# Designing a minibinder against an HxlR family regulator

An arginine on one of the target's helices stands out at this site, surrounded by a tyrosine, a tryptophan and the tail of the starting binder. The target is an HxlR family transcriptional regulator from Bacteroidota, possibly just one domain of it, and the binder is a 69-residue miniprotein. All structures and binding outcomes here come from computation, not from measurement.

Target sequence: MYERKIIPNLNCGLDLIGEVLFGKWKIRLLWFINQGHQRPSELQRKIPDASRRVLNIQLKELEEHELVTRKIFPVVPPKVEYSLTEFGKTLIPVIAQLGHWGDENEAHLRDVILRQLVNPD

Starting binder: MSEEEIERLLRKFYRKVERYYKDNPEILRRLDEHMNSIEEYTQEALDQMYDFMWIYPPDEFSEEFEKYI

A model of the two together, with the target as the first chain:
């Protein structure tokens, strides 16, 4: 039996950004890091619904896609900080526009989201 | 949390991490240095232990500690 690795679709910019931002918490992680929340403990506190394991995985993926960097300081106790790369900073205005769109459509989005939670098919 | 509760929690997780890494003397040395450096048992000490476990994750109980962050 041959197992296939899923090869991402790289045909257009939407496919590219979909691959990079794939992950429930990645947009929020980028946003909170942009706001100055750099330590894993701080990020966990901002996203209490996410498990430590999932946050670690998604931060690692953001790092692999060169959107964030991780720095471990040579001190005792060790200090860990995530920062946006220069490339990652270019994505922030796009995320802000998505947030703006969500705010402009809040009533409608809340209605359709809550409808699915009450009446799941 | 009181200072006493924070100290008890940190010592509980110190022993769990120590047991998990019993065969890794470098990580054990760093863990010992970390615990000996604590001057006050405050929220910062909890955050520092969380961040330590972020670097050296002991898979079985990392989620339990999240409750205290």
């Amino acid at each position: 039996m041959y197992e296939r690795k899923i090869i991402p679709n790289l045909n257009c910019g939407l496919d590219l950004i979909g691959e990079v931002l794939f992950g429930k918490w990645k947009i929020r992680l980028l946003w909170f890091i942009n706001q100055g929340h750099q330590r894993p403990s701080e990020l966990q506190r901002k996203i209490p619904d996410a498990s430590r394991r999932v946050l670690n995985i998604q931060l690692k993926e953001l790092e692999e896609h060169e959107l964030v960097t991780r720095k471990i300081f040579p001190v005792v106790p060790p200090k860990v900080e995530y920062s946006l790369t220069e490339f990652g900073k270019t994505l922030i205005p796009v995320i802000a526009q998505l947030g703006h769109w969500g705010d402009e459509n809040e009533a409608h989005l809340r209605d359709v989201i809550l409808r699915q939670l009450v009446n799941p098919d | 949390m009181s200072e006493e509760e924070i100290e008890r929690l940190l010592r509980k997780f110190y022993r769990k991490v120590e047991r998990y890494y019993k065969d890794n003397p470098e990580i054990l040395r760093r863990l010992d240095e970390h615990m000996n450096s604590i001057e006050e048992y405050t929220q910062e000490a909890l955050d520092q232990m969380y961040d330590f476990m972020w670097i050296y994750p002991p898979d079985e109980f990392s989620e339990e500690f999240e409750k205290y962050i």

That arginine is target Arg52. The binder's third helix lies across the site, its second helix reaches target Val76 and Pro77, and its tail loops past target Arg52 and Arg45. Mutations are always in the binder. Each variant is compared with the parent, the best design so far, and is discarded unless it improves on it.

## Tyr50Arg

Is Tyr50Arg predicted to give the target a stronger partner than the parent?

Result: No, a far weaker one. Binder Tyr50, in the third helix, rests against target Pro40, Ser41, Gln44 and Arg52 and hydrogen bonds to Gln44. With arginine, no reliable complex emerges. A flexible positive side chain probably makes a poor substitute for a ring beside target Arg52.

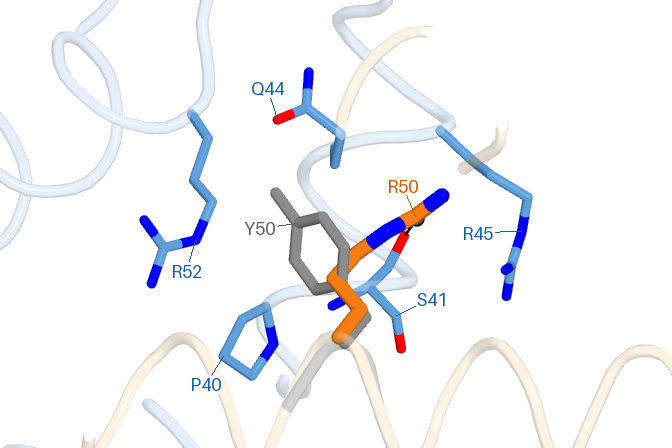
Tyr50Arg, with the old side chain gray, the new one orange, and target residues including Gln44 and Arg52 blue. These views use one predicted model apiece and draw its polar contacts as dashes; the text counts only contacts that most of the models share.

## Ser62Thr and Glu63Asp

If Ser62Thr and Glu63Asp are made, does predicted binding suffer?

Result: No, it improves, and this variant becomes the parent. In the binder's tail, Thr62 gives up the serine's contact with target Arg52. Binder Glu63 only grazes the target, whereas the shorter Asp63 forms a salt bridge with Arg52. Binder Phe61 also gains target Arg53, while binder Asp51 leaves target Pro40. The new charge pair plausibly helps, but neither mutation is tested alone.

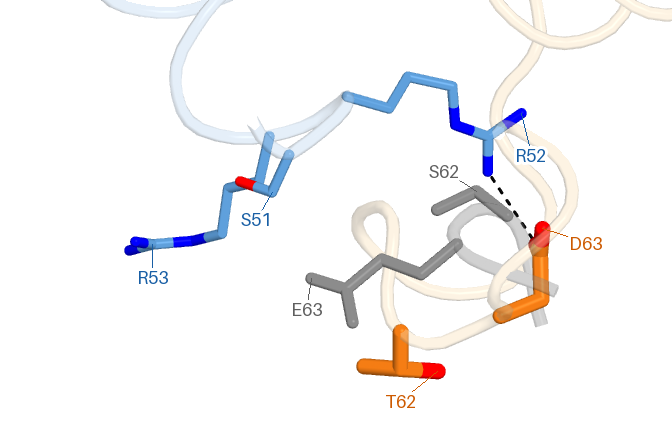
Ser62Thr and Glu63Asp beside target Ser51, Arg52 and Arg53.

## Asp51Thr

Does Asp51Thr raise, lower or preserve predicted binding?

Result: It lowers it. From the third helix, binder Asp51 forms a salt bridge with target Arg39 and hydrogen bonds to the side chain and backbone of target Ser41. Threonine merely leans on target Lys79 and Val80. Losing that carboxylate network is the likely cost.

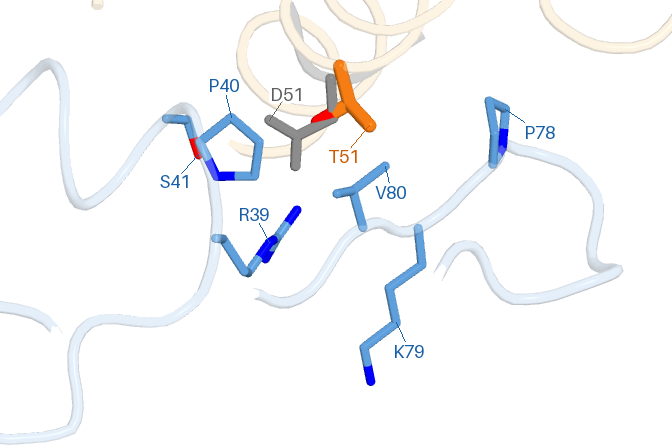
Asp51Thr among target Arg39, Ser41, Lys79 and Val80.

## His34Phe, Tyr50Phe and Trp54Leu

How do His34Phe, Tyr50Phe and Trp54Leu rate as a change to predicted binding?

Result: Most likely very harmful. Binder Trp54, in the third helix, fills a pocket of target Pro40, Arg52, Leu55, Asn56, Leu59 and Tyr82, hydrogen bonding to Tyr82. Leucine loses that bond and much of the lining. Binder Phe50 keeps only target Arg52, and binder position 34 shifts from target Pro77 to Pro78. An underfilled pocket is a reasonable suspect, though the mutations cannot be separated.

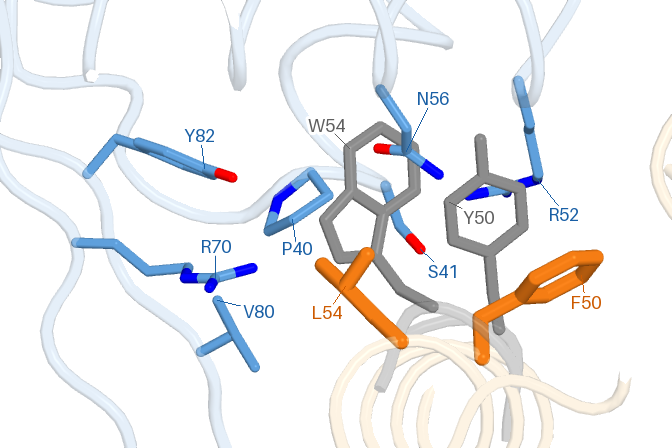
Trp54Leu and Tyr50Phe near target Pro40, Arg52, Asn56 and Tyr82.

## His34Trp and Glu66His

Are His34Trp and Glu66His expected to make a stronger partner for the target?

Result: No, a weaker one. Binder Trp34 touches target Pro77 just as histidine does. In the tail, His66 hydrogen bonds to target Gln44 and the Pro48 backbone but abandons the glutamate's contacts with target Ser51 and Arg52. Binder Asp63 loses its salt bridge too, suggesting a looser hold around Arg52.

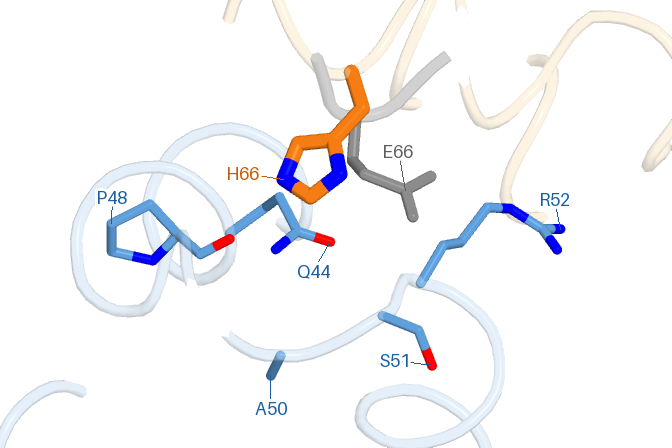
Glu66His near target Gln44, Pro48, Ser51 and Arg52.

## Tyr50Phe and Asp51Glu

Would computed binding suffer with Tyr50Phe and Asp51Glu?

Result: Yes, it would. Binder Phe50 keeps the tyrosine's neighbors but has no hydroxyl for target Gln44. Binder Glu51 still pairs with target Arg39 and Ser41, yet its backbone partner switches from target Ser41 to Val80. Either the missing hydroxyl or the longer acid could be responsible.

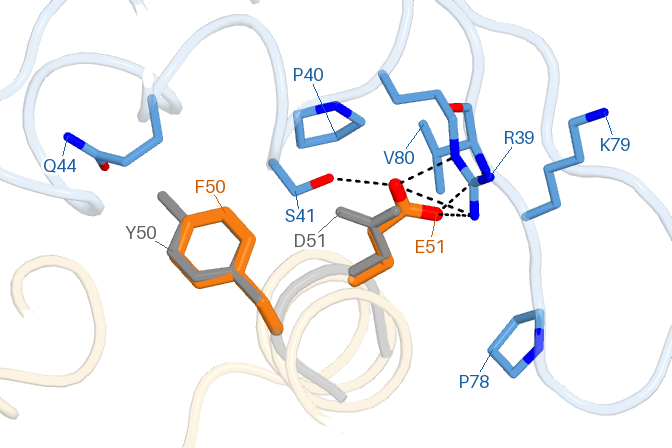
Tyr50Phe and Asp51Glu near target Arg39, Ser41, Gln44 and Val80.

## Phe61Leu

Is Phe61Leu predicted to raise, lower or preserve binding?

Result: It is predicted to lower it. Binder Phe61, in the tail, lies against target Arg52, Arg53 and Asn56. Leucine only brushes the arginines, and the salt bridge from binder Asp63 disappears. A flat aromatic face suits arginine and may also steady the loop.

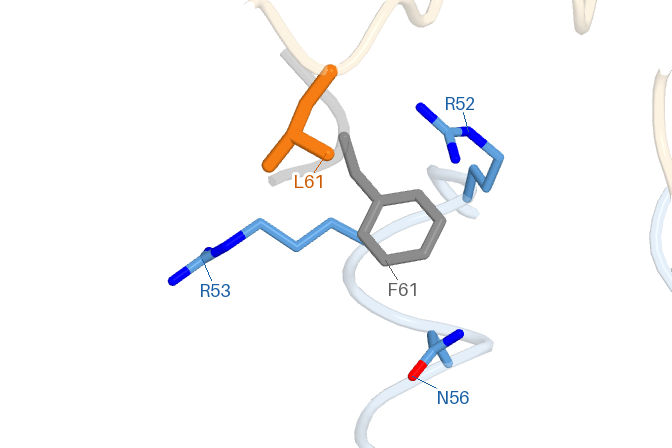
Phe61Leu beside target Arg52, Arg53 and Asn56.

## Asp47Val and Tyr50Phe

How should Asp47Val with Tyr50Phe be rated for binding?

Result: Very harmful, by prediction. Binder Asp47, in the third helix, touches target Ser41 and forms a salt bridge with target Arg45, whereas valine scarcely reaches either. Binder Phe50 lacks the bond to target Gln44, and binder Asp51 loses its hydrogen bonds to target Ser41. The polar network seems disturbed, but neither mutation can be singled out.

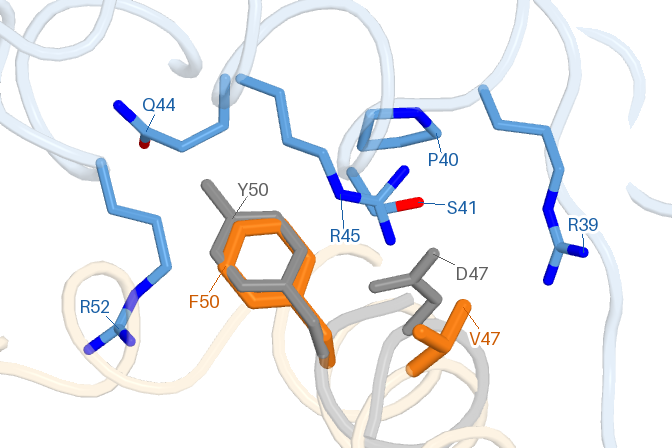
Asp47Val and Tyr50Phe near target Ser41, Gln44 and Arg45.

## Gln48Tyr, Phe61Gln and Phe65Trp

Do Gln48Tyr, Phe61Gln and Phe65Trp give the target a stronger predicted partner?

Result: No, a much weaker one. Binder Tyr48 adds target Arg39 to the glutamine's contact with Pro77, and binder Trp65 settles against target Arg52. However, Gln61 falls away from the target, and binder Asp63 loses its salt bridge. This echoes Phe61Leu, so the new rings may not make up for the lost one.

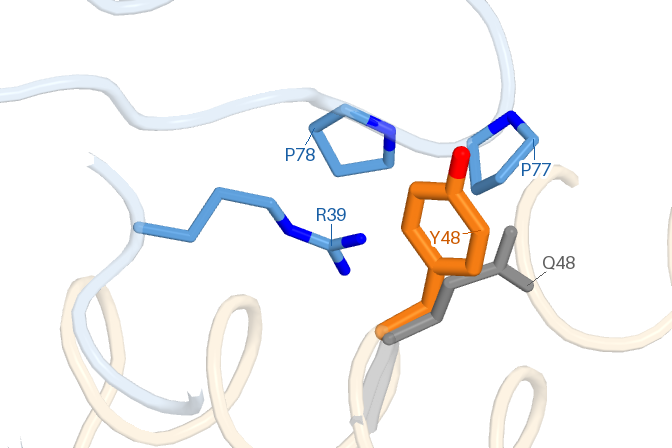
Gln48Tyr near target Arg39, Pro77 and Pro78.

## Arg30Lys

If Arg30Lys is made, does modelled binding suffer?

Result: No, it holds about steady, and the parent stays. Neither side chain makes lasting contact with the target from this spot in the second helix, and the positive charge is conserved.

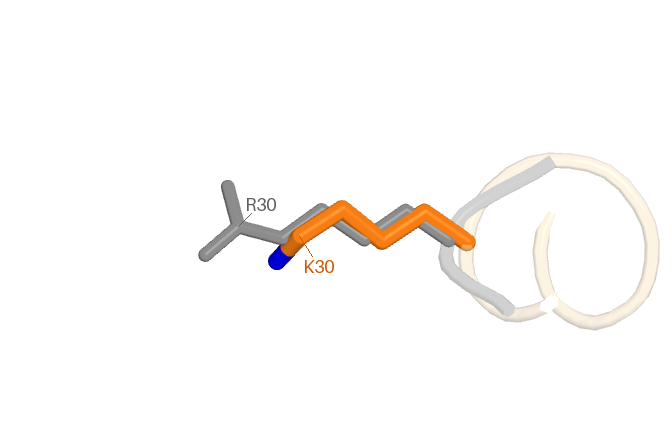
Arg30Lys, with no target residue close enough to be drawn.

## Glu33Arg, Tyr50Lys and Met53Phe

Do Glu33Arg, Tyr50Lys and Met53Phe raise, lower or preserve expected binding?

Result: They lower it sharply. In the parent, binder Glu33 touches target Val76 and binder Met53 skims target Arg52. The variant has no dependable placement, so its contacts cannot be read. A positive charge replacing binder Tyr50 recalls Tyr50Arg, though the other mutations may contribute.

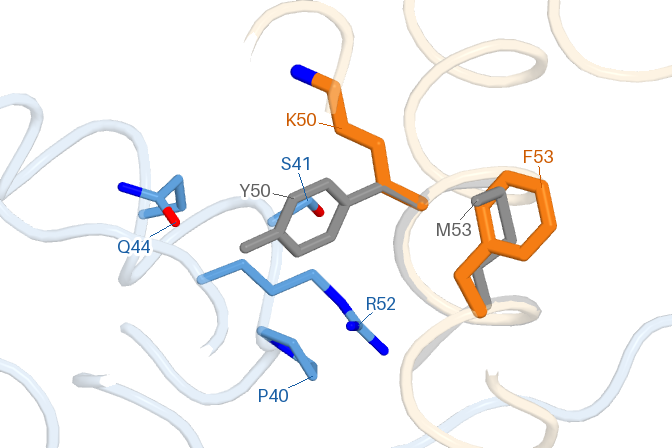
Tyr50Lys and Met53Phe with target Pro40, Ser41, Gln44 and Arg52.

## Phe52Val and Glu60Asp

How do Phe52Val and Glu60Asp rate for predicted binding?

Result: Most likely very harmful. Binder Phe52, in the third helix, covers target Pro78, which valine does not reach. In the tail, Asp60 loses the glutamate's faint touch on target Arg53, and binder Phe61 slips off that arginine too. Aromatic rings stack well on proline, so the missing ring may explain part of the drop.

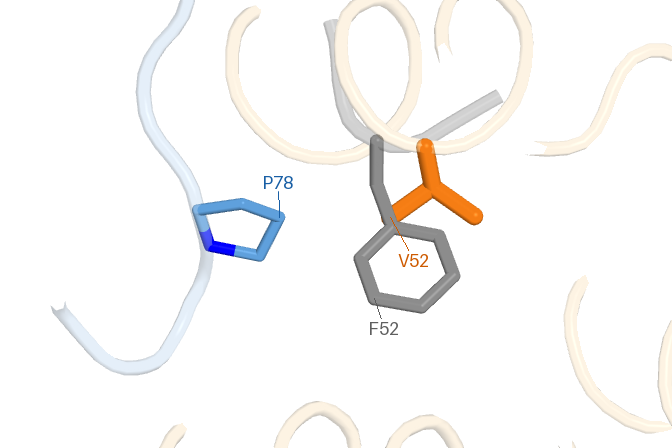
Phe52Val beside target Pro78.

## Asp47Asn, Tyr50Phe and Phe61Leu

Are Asp47Asn, Tyr50Phe and Phe61Leu predicted to yield a stronger partner?

Result: No, a far weaker one. Binder Asn47 turns the salt bridge with target Arg45 into a hydrogen bond, and Phe50 cannot hydrogen bond to target Gln44. Binder Leu61 leaves the target, and the Asp63 salt bridge goes as well. Phe61Leu is harmful alone, and the larger drop suggests an added cost from one or both companions.

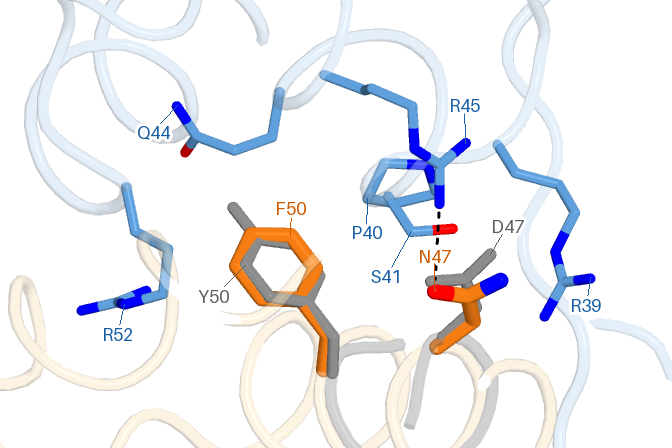
Asp47Asn and Tyr50Phe near target Ser41, Gln44 and Arg45.

## Asp47Pro, Phe65Leu and Glu66Gly

Would predicted binding suffer from Asp47Pro, Phe65Leu and Glu66Gly?

Result: Yes, severely. Binder Pro47 hardly meets target Ser41 and Arg45, while Leu65 and Gly66 make no lasting contact. Binder Asp59 gains a salt bridge to target Arg52, but binder Tyr50 loses touch with that arginine. Proline may distort the third helix, and glycine may slacken the tail.

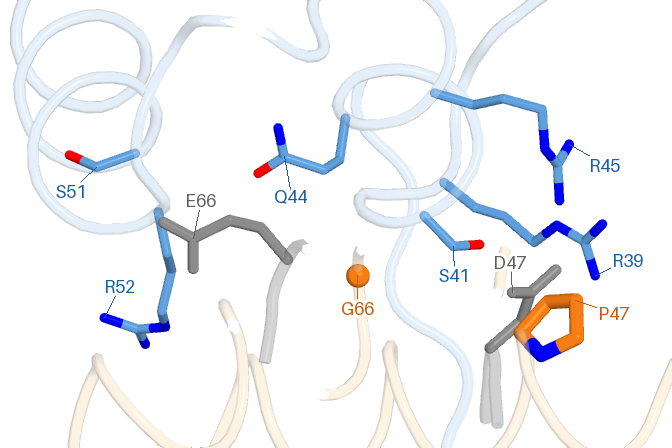
Asp47Pro and Glu66Gly near target Ser41, Gln44, Arg45 and Arg52.

## Tyr50Lys

Does Tyr50Lys raise, lower or preserve computed binding?

Result: It lowers it greatly. The tyrosine's contacts with target Pro40, Ser41, Gln44 and Arg52 give way to an uncertain complex. Lysine alone thus suffices for a large drop and, like arginine, probably combines poor shape with charge repulsion.

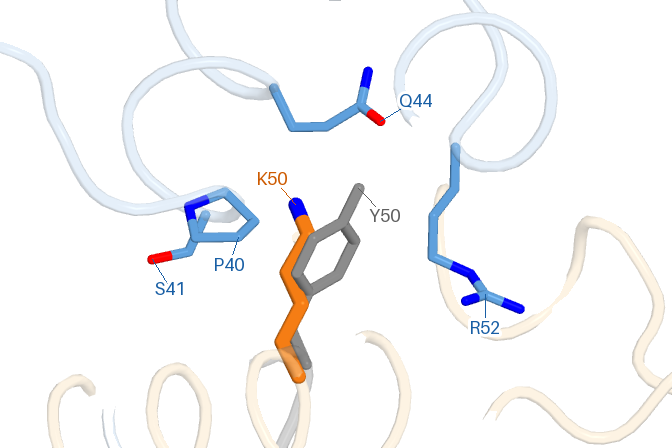
Tyr50Lys with target Pro40, Ser41, Gln44 and Arg52.

## Asp47Ala

How does Asp47Ala rate as a change to predicted binding?

Result: Most likely beneficial, and it joins Ser62Thr and Glu63Asp in the new parent. Alanine surrenders the salt bridge to target Arg45 and only grazes target Arg39, Ser41 and Arg45, so the contacts do not explain the gain. Perhaps it helps that alanine favors helices more than aspartate, asparagine, valine or proline. The earlier losses involving this position cannot simply be blamed on the salt bridge.

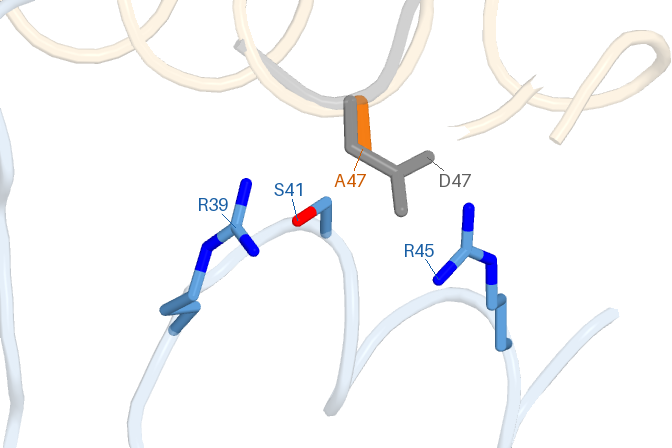
Asp47Ala near target Arg39, Ser41 and Arg45.

## Ile55Arg and Glu60Lys

Are Ile55Arg and Glu60Lys expected to give the target a stronger partner?

Result: No, a much weaker one. Binder Ile55, in the third helix, nestles against target Ile72, Pro78 and Val80, while binder Glu60 skims target Arg52. The variant finds no convincing position on the target. Arginine in a hydrophobic patch and lysine near target arginines are both plausible causes.

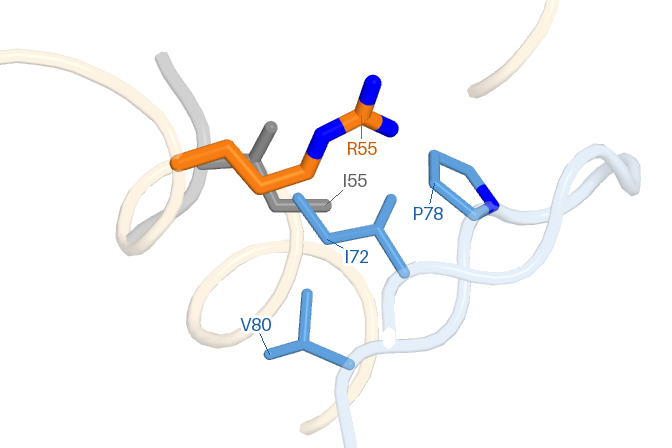
Ile55Arg with target Ile72, Pro78 and Val80.

## Glu66Ala

If Glu66Ala is made, does predicted binding suffer?

Result: Yes, it does. Binder Glu66 spans target Gln44, Ser51 and Arg52 and hydrogen bonds to the Arg52 backbone, whereas alanine retains only Gln44. Binder Asp63 takes over the backbone bond but loses its salt bridge, and binder Tyr50 parts from Arg52. Together with the histidine and glycine variants, this suggests glutamate helps organize the contacts around that arginine.

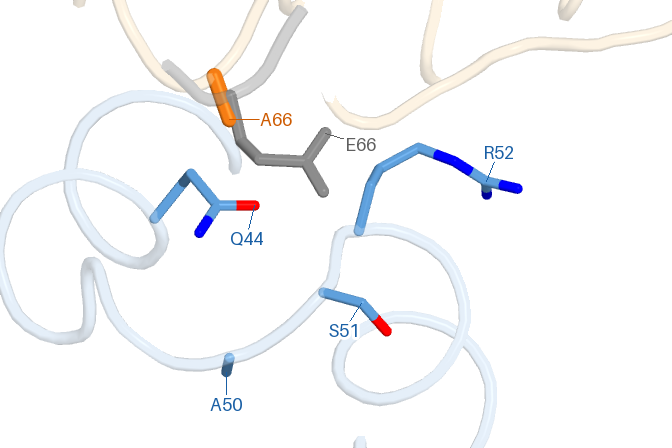
Glu66Ala near target Gln44, Ser51 and Arg52.

## Tyr14Lys, Arg30Lys and Gln43Lys

Do Tyr14Lys, Arg30Lys and Gln43Lys raise, lower or preserve predicted binding?

Result: They raise it, and this variant becomes the parent. Binder positions 14 and 30, in the first and second helices, stay clear of the target. In the third helix, Gln43 only brushes target Arg45, while Lys43 hydrogen bonds to it through its own backbone. The backbone of binder Glu60 also gains a bond to target Arg53. Arg30Lys alone is about neutral in an earlier parent, but no mutation here can claim the gain, and backbone bonds do not explain why lysine would help.

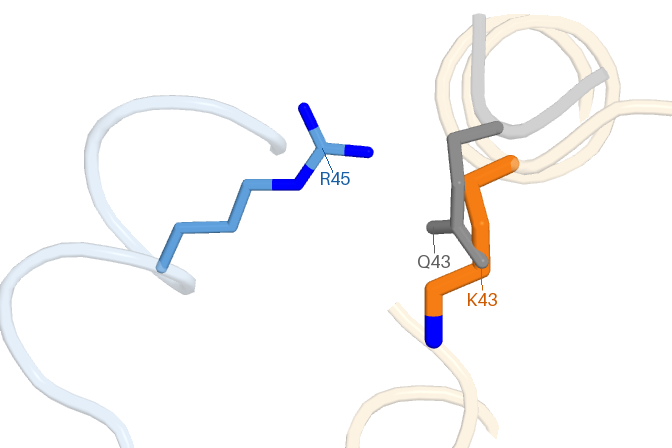
Gln43Lys beside target Arg45.

## What this target wants from a binder

The best design carries Tyr14Lys, Arg30Lys, Gln43Lys, Asp47Ala, Ser62Thr and Glu63Asp. It is predicted to bind far better than the starting design, with a confidently modelled interface.

Final binder: MSEEEIERLLRKFKRKVERYYKDNPEILRKLDEHMNSIEEYTKEALAQMYDFMWIYPPDEFTDEFEKYI

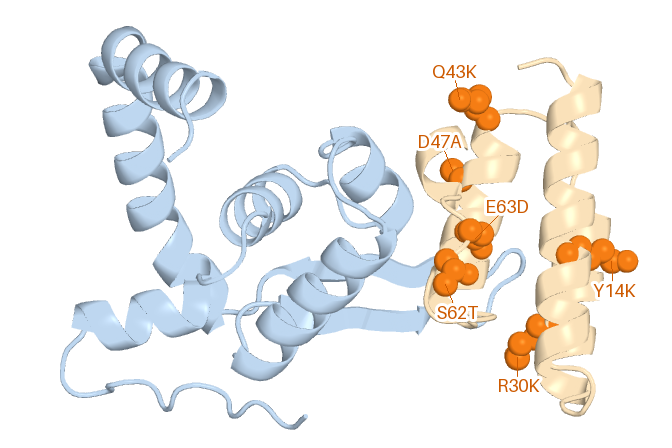
The final complex, with the target pale blue, the binder pale orange, and side chains that differ from the start as orange spheres.

The predictions favor an interface carried by the binder's third helix. Position 50 suits tyrosine, with its ring against target Pro40 and Arg52 and its hydroxyl at target Gln44. Position 51 suits aspartate, engaging target Arg39 and Ser41. On evidence from combined mutations only, binder Trp54 belongs in the pocket by target Tyr82, binder Phe52 over target Pro78, and binder Ile55 against target Ile72 and Val80. At binder position 47, alanine is favored over a salt-bridging aspartate.

In the tail, the predictions favor a ring and acids around target Arg52: binder Phe61, Glu66 and, introduced together with Thr62, Asp63. They disfavor a positive charge at binder position 50 and probably at 55 or 60, loss of the acid at 51 or 66, and smaller replacements for the aromatic side chains that meet the target.